Reading a minibinder interface on a NarL/FixJ response regulator

The surface this binder covers is the side of a helix and a neighbouring loop, a mix of greasy and polar patches on a DNA-binding NarL/FixJ family response regulator from Crossiella. The sequence may be just one domain of that protein.

Target: MRFGGGGRVRAVLISGAPAMCEQLRLQLRFGDRVEVVDTVSACADGVPATRLYRPAVVVLSLGNRRGGCCRHLVRPLSMLAPVLVIIDRPDVPLVPKLLAAGARSFLVRGEYTVDELVNATTATARNIVHLSPAAATVLVDLLYARPVNVPF

Starting binder, 84 residues: KFFEKLVKKFMKLYKKNPGNPKKAIKEFVKWLKKKQKKAEKEGDEDYEFLYSENVIFQSIELVLVLAGLEELMPALEEVFAEMN

The two are predicted to dock like this:
């Protein structure tokens, strides 16, 4: 079928850690709906790889102290493709800032199933927002705290 | 390549515990936790990401699939249920 037979969603994976990239790549193969066209384990290579491969979605895995912080990539990546960000639980307070930088979807590491990872990736490729409950909660709490009559 | 190493280690433990896959899984969990603790101190980014039981569970789940041992998923679930 044309709609169902259009092939897999093409994704670029970016993480500061090779093992993390490998886990995500292997998980995303389940169900054969996502094709990982490149995996990048150095932040500096993330934007060049995305520009080269023109993926439908970027999966950006943030975290761990040794991999550095690739979060500065969110804005330039979001100009090239929708970005799904995977963050660690302690970094959930960063969700509003990363959203403002252009991230589309958020998952919290270890708090999703393989099916949810695949679904979030394919939804993000279509510009559909997917939020782990913790990320959604932070955003809702932020909305309740916003002033109603801000002059600007 | 990382997960190839994990599969090899699990298969060693599996073969050492014939007929007792839960014991093999429990030993593998202990080994991963030990490797993760060492990685935090020494900065080994490969094992460092195994910092929570949910991440360890998902990693072992993947190891079982890669090893062709999906029939052990109930044993994996049992081991993690007993830890909680």
């Amino acid at each position: 079928m044309r709609f169902g037979g259009g092939g897999r969603v093409r994704a670029v994976l970016i993480s500061g850690a090779p093992a993390m990239c490998e886990q995500l790549r292997l998980q995303l193969r389940f169900g054969d709906r996502v094709e990982v066209v490149d995996t990048v384990s150095a932040c500096a290579d993330g934007v060049p790889a995305t520009r080269l491969y023109r993926p439908a979605v970027v999966v950006l895995s943030l975290g761990n102290r040794r991999g550095g912080c690739c979060r500065h990539l969110v804005r330039p990546l979001s100009m090239l493709a929708p970005v799904l960000v995977i963050i660690d639980r302690p970094d959930v307070p960063l969700v509003p800032k990363l959203l403002a930088a252009g991230a589309r979807s958020f998952l919290v590491r270890g708090e999703y199933t393989v099916d949810e990872l695949v679904n979030a990736t394919t939804a993000t490729a279509r510009n559909i927002v997917h939020l782990s409950p913790a990320a959604a909660t932070v955003l809702v709490d932020l909305l309740y705290a916003r002033p109603v009559n801000v002059p600007f | 390549k990382f997960f190839e190493k994990l599969v090899k280690k699990f298969m060693k433990l599996y073969k050492k515990n014939p007929g007792n896959p839960k014991k093999a899984i429990k030993e593998f969990v202990k080994w991963l936790k030990k490797k993760q603790k060492k990685a935090e101190k020494e900065g080994d980014e490969d094992y460092e990401f195994l910092y929570s039981e949910n991440v360890i569970f998902q990693s072992i789940e993947l190891v079982l699939v890669l090893a062709g041992l999906e029939e052990l998923m109930p044993a994996l679930e049992e081991v993690f249920a007993e830890m909680n």

Every structure and binding effect here comes from computation, with nothing measured. Each step makes substitutions in the working design, the best binder so far, and is compared with it.

1. Q: The substitutions are F2W, E45R, D46F and E48Y. Binder F2 and D46 rest on target A19, F2's backbone hydrogen-bonds to target E22, E48 lies against target R66, and E45 grazes the target around P18. Do they make a better predicted binder? A: No, a far worse one, with no reliable placement on the target. Added bulk or the loss of three acids near an arginine could be responsible.

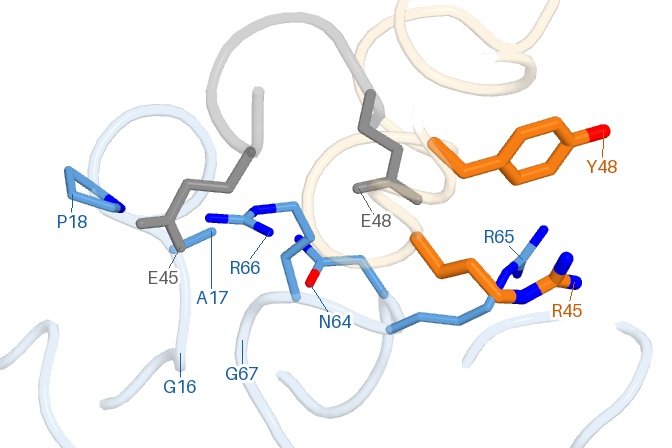
E45R and E48Y laid onto the working design's pose near target P18 and R66, with old side chains gray, new ones orange and target residues blue. Dashes in these pictures mark polar contacts in a single prediction; the discussion ignores those that don't recur across predictions.

2. Q: Next come Y14K, L62I, V65A and A75P. Binder L62 sits against target Q23, L26 and F30, and V65 against F30, while Y14 and A75 make no lasting contact. Is affinity likely to rise or fall? A: It is predicted to fall sharply, and the pose becomes uncertain. The fit around target F30 may suffer, or proline may disrupt the binder's fourth helix.

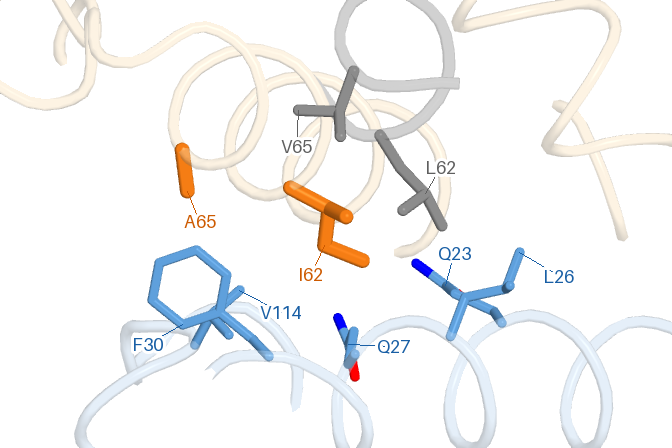
L62I and V65A beside target Q23, L26 and F30.

3. Q: Take E45S with Q58V. Binder E45 only brushes the target, while Q58 leans on target G110 and hydrogen-bonds to the Y112 backbone. Where does this variant stand in predicted binding? A: Behind the working design. S45 makes no lasting contact, V58 meets target Q23, and binder L62 leaves target F30. Valine's side chain cannot hydrogen-bond, a plausible cost, though neither substitution is isolated.

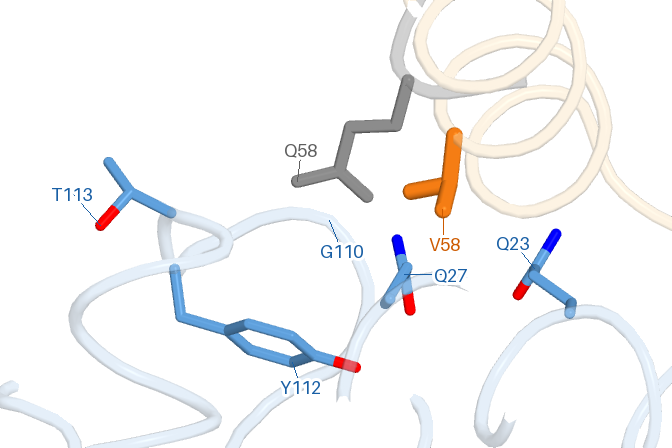
Q58V among target Q23, G110 and Y112.

4. Q: Consider K1S and E53Y. Binder K1 skims target E22, and E53 has no regular partner. Do they reduce predicted affinity? A: No, it seems steady, and neither is kept. S1 hydrogen-bonds to E22 and Y53 stays clear of the target, so the added bond brings no net gain in this pairing.

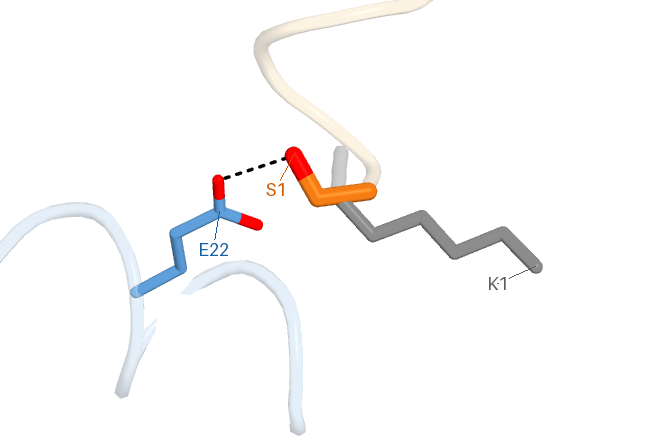
K1S next to target E22.

5. Q: Now take Y51D and S59A. Binder Y51 lies against target D88 and hydrogen-bonds to it, and S59 hydrogen-bonds to target Q23. Do they make a better predicted binder? A: Yes, and both enter the working design. D51 forms a salt bridge with target R109, binder F49 gains a backbone hydrogen bond to that arginine, and A59 just grazes Q23. The charge pairing is a likely help, but the two substitutions share the credit.

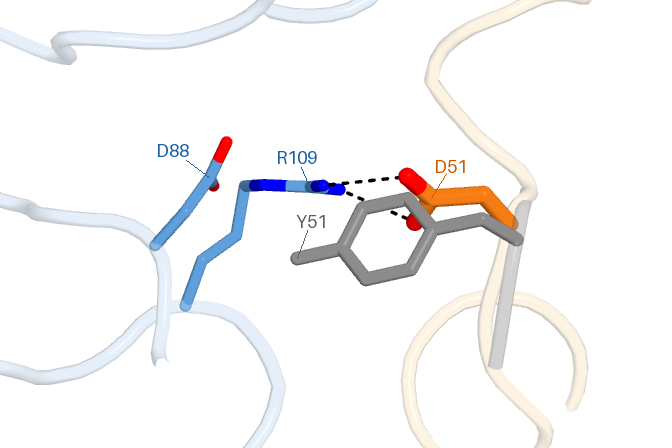
Y51D with target D88 and R109.

6. Q: F49V comes alone. Binder F49 covers target A19, M20 and Q23, besides its backbone bond to R109. Is affinity likely to be gained or lost? A: Lost, the prediction says. V49 keeps the backbone bond but lies against target N64 instead of the helix. In this setting, valine seems too short to replace the ring.

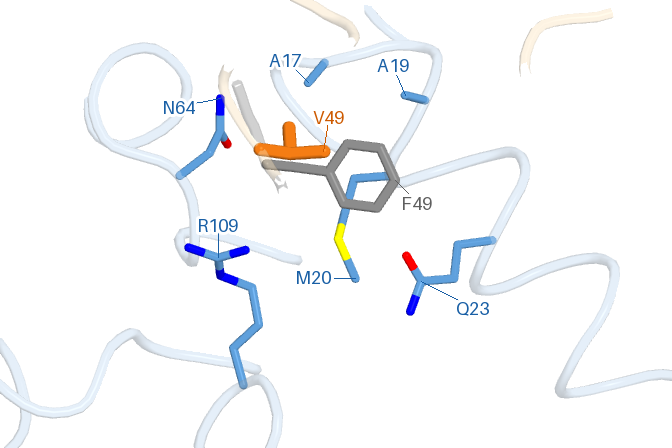
F49V near target A19, M20, Q23 and N64.

7. Q: The substitution is F3I. Binder F3 lies across target E22, Q23 and L26, with a backbone hydrogen bond to E22. Where does the variant stand in predicted binding? A: Far behind, with no dependable pose. Isoleucine is also hydrophobic, so the flat shape of phenylalanine probably matters.

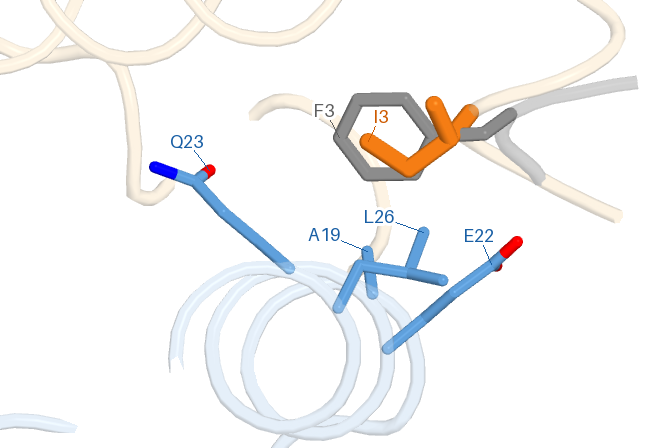
F3I facing target E22, Q23 and L26.

8. Q: Consider E48D and L62F. Binder E48 now brushes target N64, and L62 nestles among target Q23, L26, Q27 and F30. Do they reduce predicted affinity? A: Yes, greatly, and the binder finds no trustworthy position. A rigid ring may not fit the leucine's space, although the shortened acid could contribute.

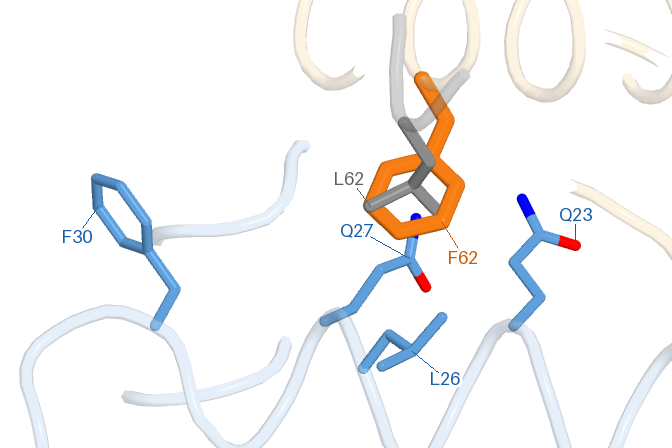
L62F among target Q23, L26, Q27 and F30.

9. Q: K1S returns by itself. Binder K1 now hydrogen-bonds to target E22 through its backbone. Does the substitution make a better predicted binder? A: Yes, and it is kept. S1 hydrogen-bonds to E22, and binder N54 gains a bond to the target's Y112 backbone. Serine may suit this acid, but step 4 shows no gain, so the benefit perhaps depends on the other residues present.

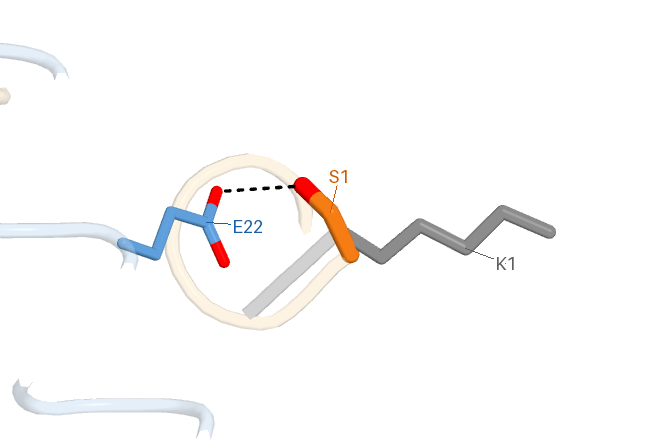
K1S beside target E22.

10. Q: Next is D46K, where the binder's aspartate only skims target A19. Is affinity likely to rise or fall? A: A fall is predicted. K46 touches A19 just as lightly, so its own contacts explain little. Elsewhere, binder F49 leaves target Q23 and N54 loses its Y112 bond. A positive charge near target R66 may be unwelcome.

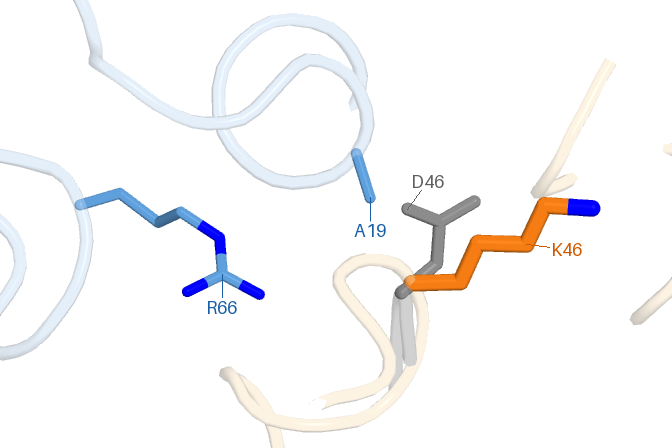
D46K near target A19 and R66.

11. Q: F3Y adds a hydroxyl to the binder ring that lies on target E22, Q23 and L26. Where does the variant stand in predicted binding? A: Far behind. Y3 meets the same residues, but the backbone bond to E22 is gone, as is binder N54's bond to target Y112. Together with F3I, this suggests a site sensitive to the side chain's exact shape.

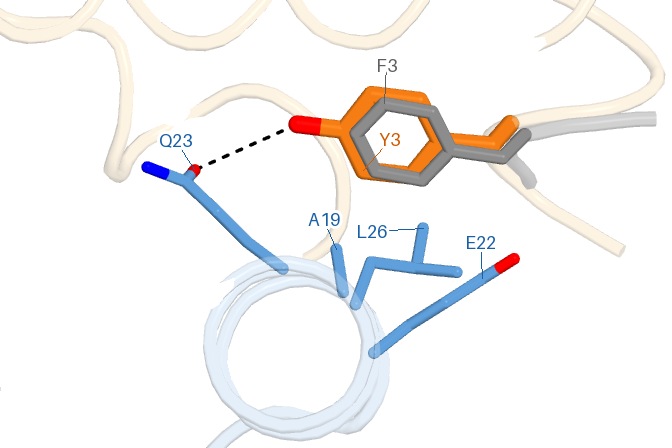
F3Y against target E22, Q23 and L26.

12. Q: Take F2A, D46A, E48D and D51E. Binder F2 rests on target A19 and bonds to E22, and D46 grazes A19. Binder E48 now lies against target R65 and forms a salt bridge with R66, while D51 pairs with target R109. Do the substitutions reduce predicted affinity? A: Yes, by a lot. The alanines keep their predecessors' partners, but D48 loses contact and E51 sits near the like-charged target D88. Binder F3 also leaves target L26. The broken salt bridges are plausible causes, suggesting that an acid's length matters as well as its charge.

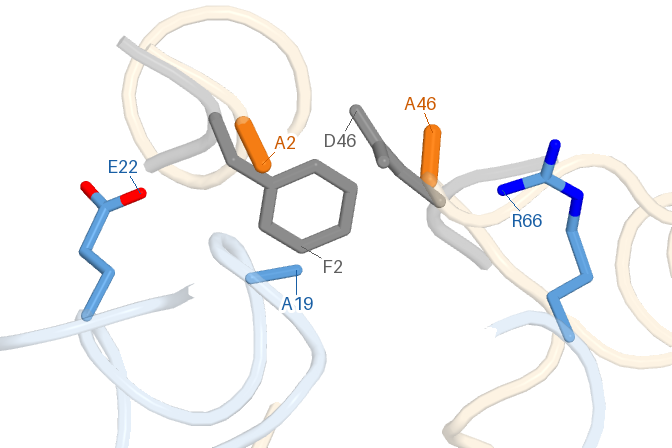
F2A and D46A with target A19, E22 and R66.

13. Q: F49A removes the binder ring that covers target A19, M20 and Q23, at a position whose backbone bonds to R109. Does it make a better predicted binder? A: No, a much worse one. A49 reaches only M20, and the bonds from binder positions 49 and 51 to R109 both vanish. As in step 6, shrinking this residue alone appears to loosen the surrounding interface.

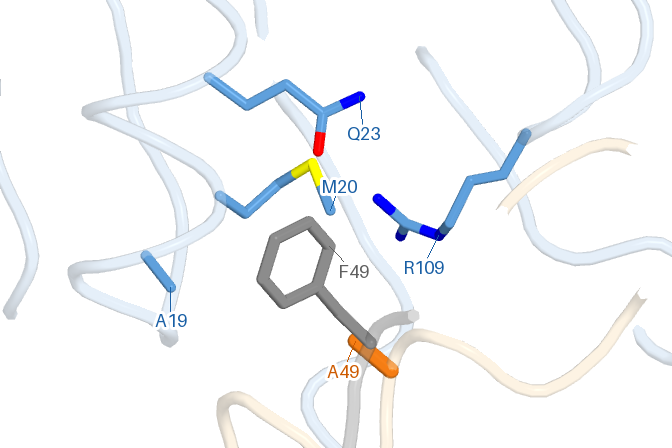
F49A near target A19, M20, Q23 and R109.

14. Q: F49V now comes with N54Q, Q58S and V65K. Binder F49 covers target A19, M20 and Q23. N54 hydrogen-bonds to the target backbone at G110 and Y112, Q58 bonds to target Q27 and the Y112 backbone, and V65 brushes target F30. Is affinity likely to be gained or lost? A: A gain is predicted, and all four are kept. V49 touches target M20, Q54 lies along G110 and E111, S58 hydrogen-bonds to Q23 and Q27, and K65 rests against F30 and V114. Binder E61 newly meets target T113 and bonds to the V114 backbone. Since F49V alone is predicted to hurt, the others probably compensate through this wider contact, though none can be singled out.

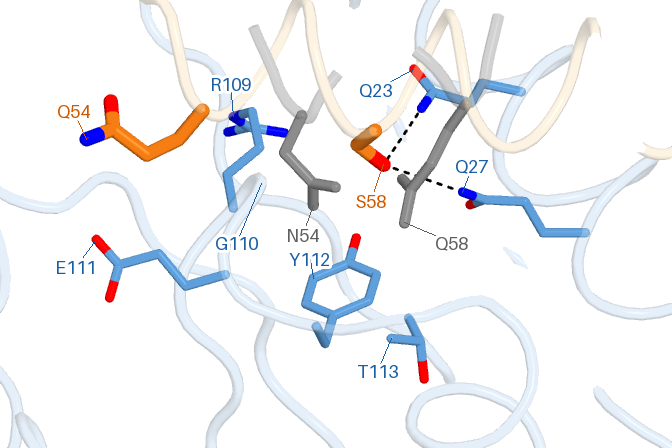
Q58S and N54Q with target Q23, Q27, G110 and E111.

15. Q: Consider E45Q, D46E, A59L and L66I. Binder E45 and A59 lightly touch target P18 and Q23 respectively, D46 rests on target A19, and L66 on target F30. Where does the variant stand in predicted binding? A: Far behind, without a credible pose. Leucine may crowd Q23, or isoleucine may fit F30 poorly, but the causes cannot be separated.

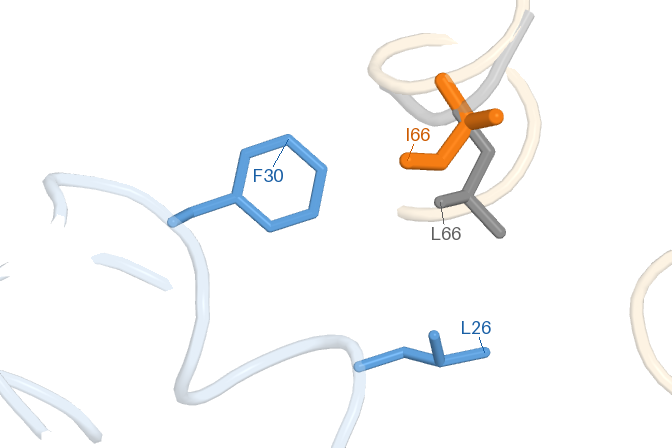
L66I beside target L26 and F30.

16. Q: The substitutions are F3H, D51T, Q54Y and L62Q. Binder F3 lies on target E22, Q23 and L26, Q54 on G110 and E111, and L62 on Q23, L26, Q27 and F30. D51 by now has no lasting partner. Do they reduce predicted affinity? A: Yes, severely, and the binder's placement is unresolved. Making both hydrophobic residues over target L26 more polar is a likely cause, though the other substitutions may contribute.

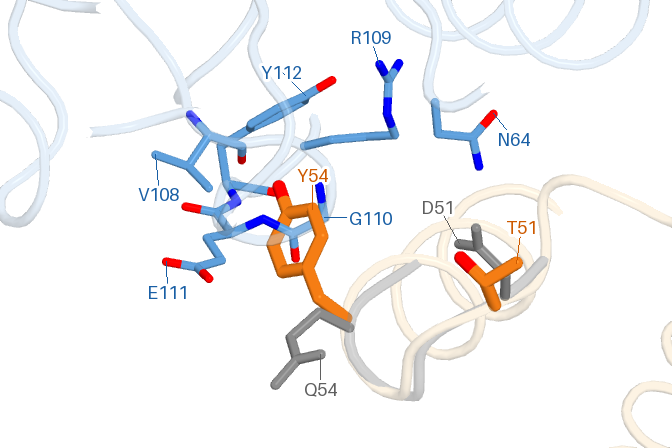
Q54Y and D51T laid onto the working design's pose near target R109, G110 and E111.

The best design overall comes from step 14 and carries K1S, F49V, Y51D, N54Q, Q58S, S59A and V65K. It is predicted to bind far better than the start, with a confidently modelled interface.

Final binder: SFFEKLVKKFMKLYKKNPGNPKKAIKEFVKWLKKKQKKAEKEGDEDYEVLDSEQVIFSAIELVLKLAGLEELMPALEEVFAEMN

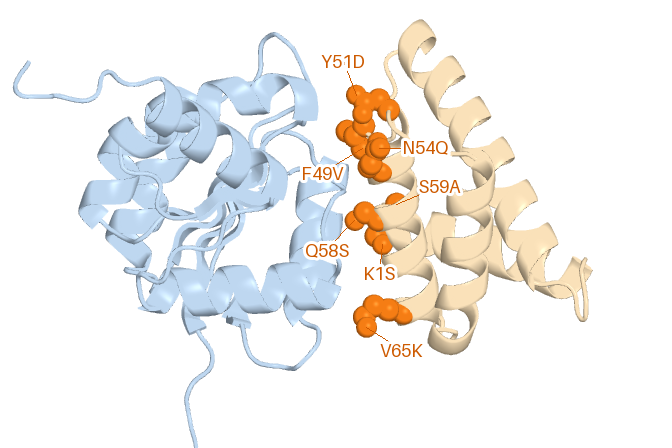
The whole final complex, with the target pale blue, the binder pale orange and side chains that differ from the start as orange spheres.

So what does this target want? The predictions favor hydrophobic cover along its helix: binder F2 on target A19, F3 across E22, Q23 and L26, L62 between Q23 and F30, and L66 on F30. F3 has the clearest evidence, while L62 is only ever changed alongside other residues. Binder position 49, over target M20, does best with phenylalanine unless valine comes with the step 14 substitutions.

Around that cover, the predictions favor small polar residues: binder S1 for target E22, and S58 for target Q23 and Q27. Longer side chains, binder Q54, E61 and K65, follow the target from G110 to V114. Aspartate at binder position 51 and alanine at 59 arrive as a favorable pair, although the salt bridge to target R109 does not persist.

The predictions argue against isoleucine or tyrosine at binder position 3, lysine at 46, and shrinking 49 on its own. With less certainty, they also discourage replacing L62, shortening the acid at 48, lengthening the one at 51, or adding bulk at 59.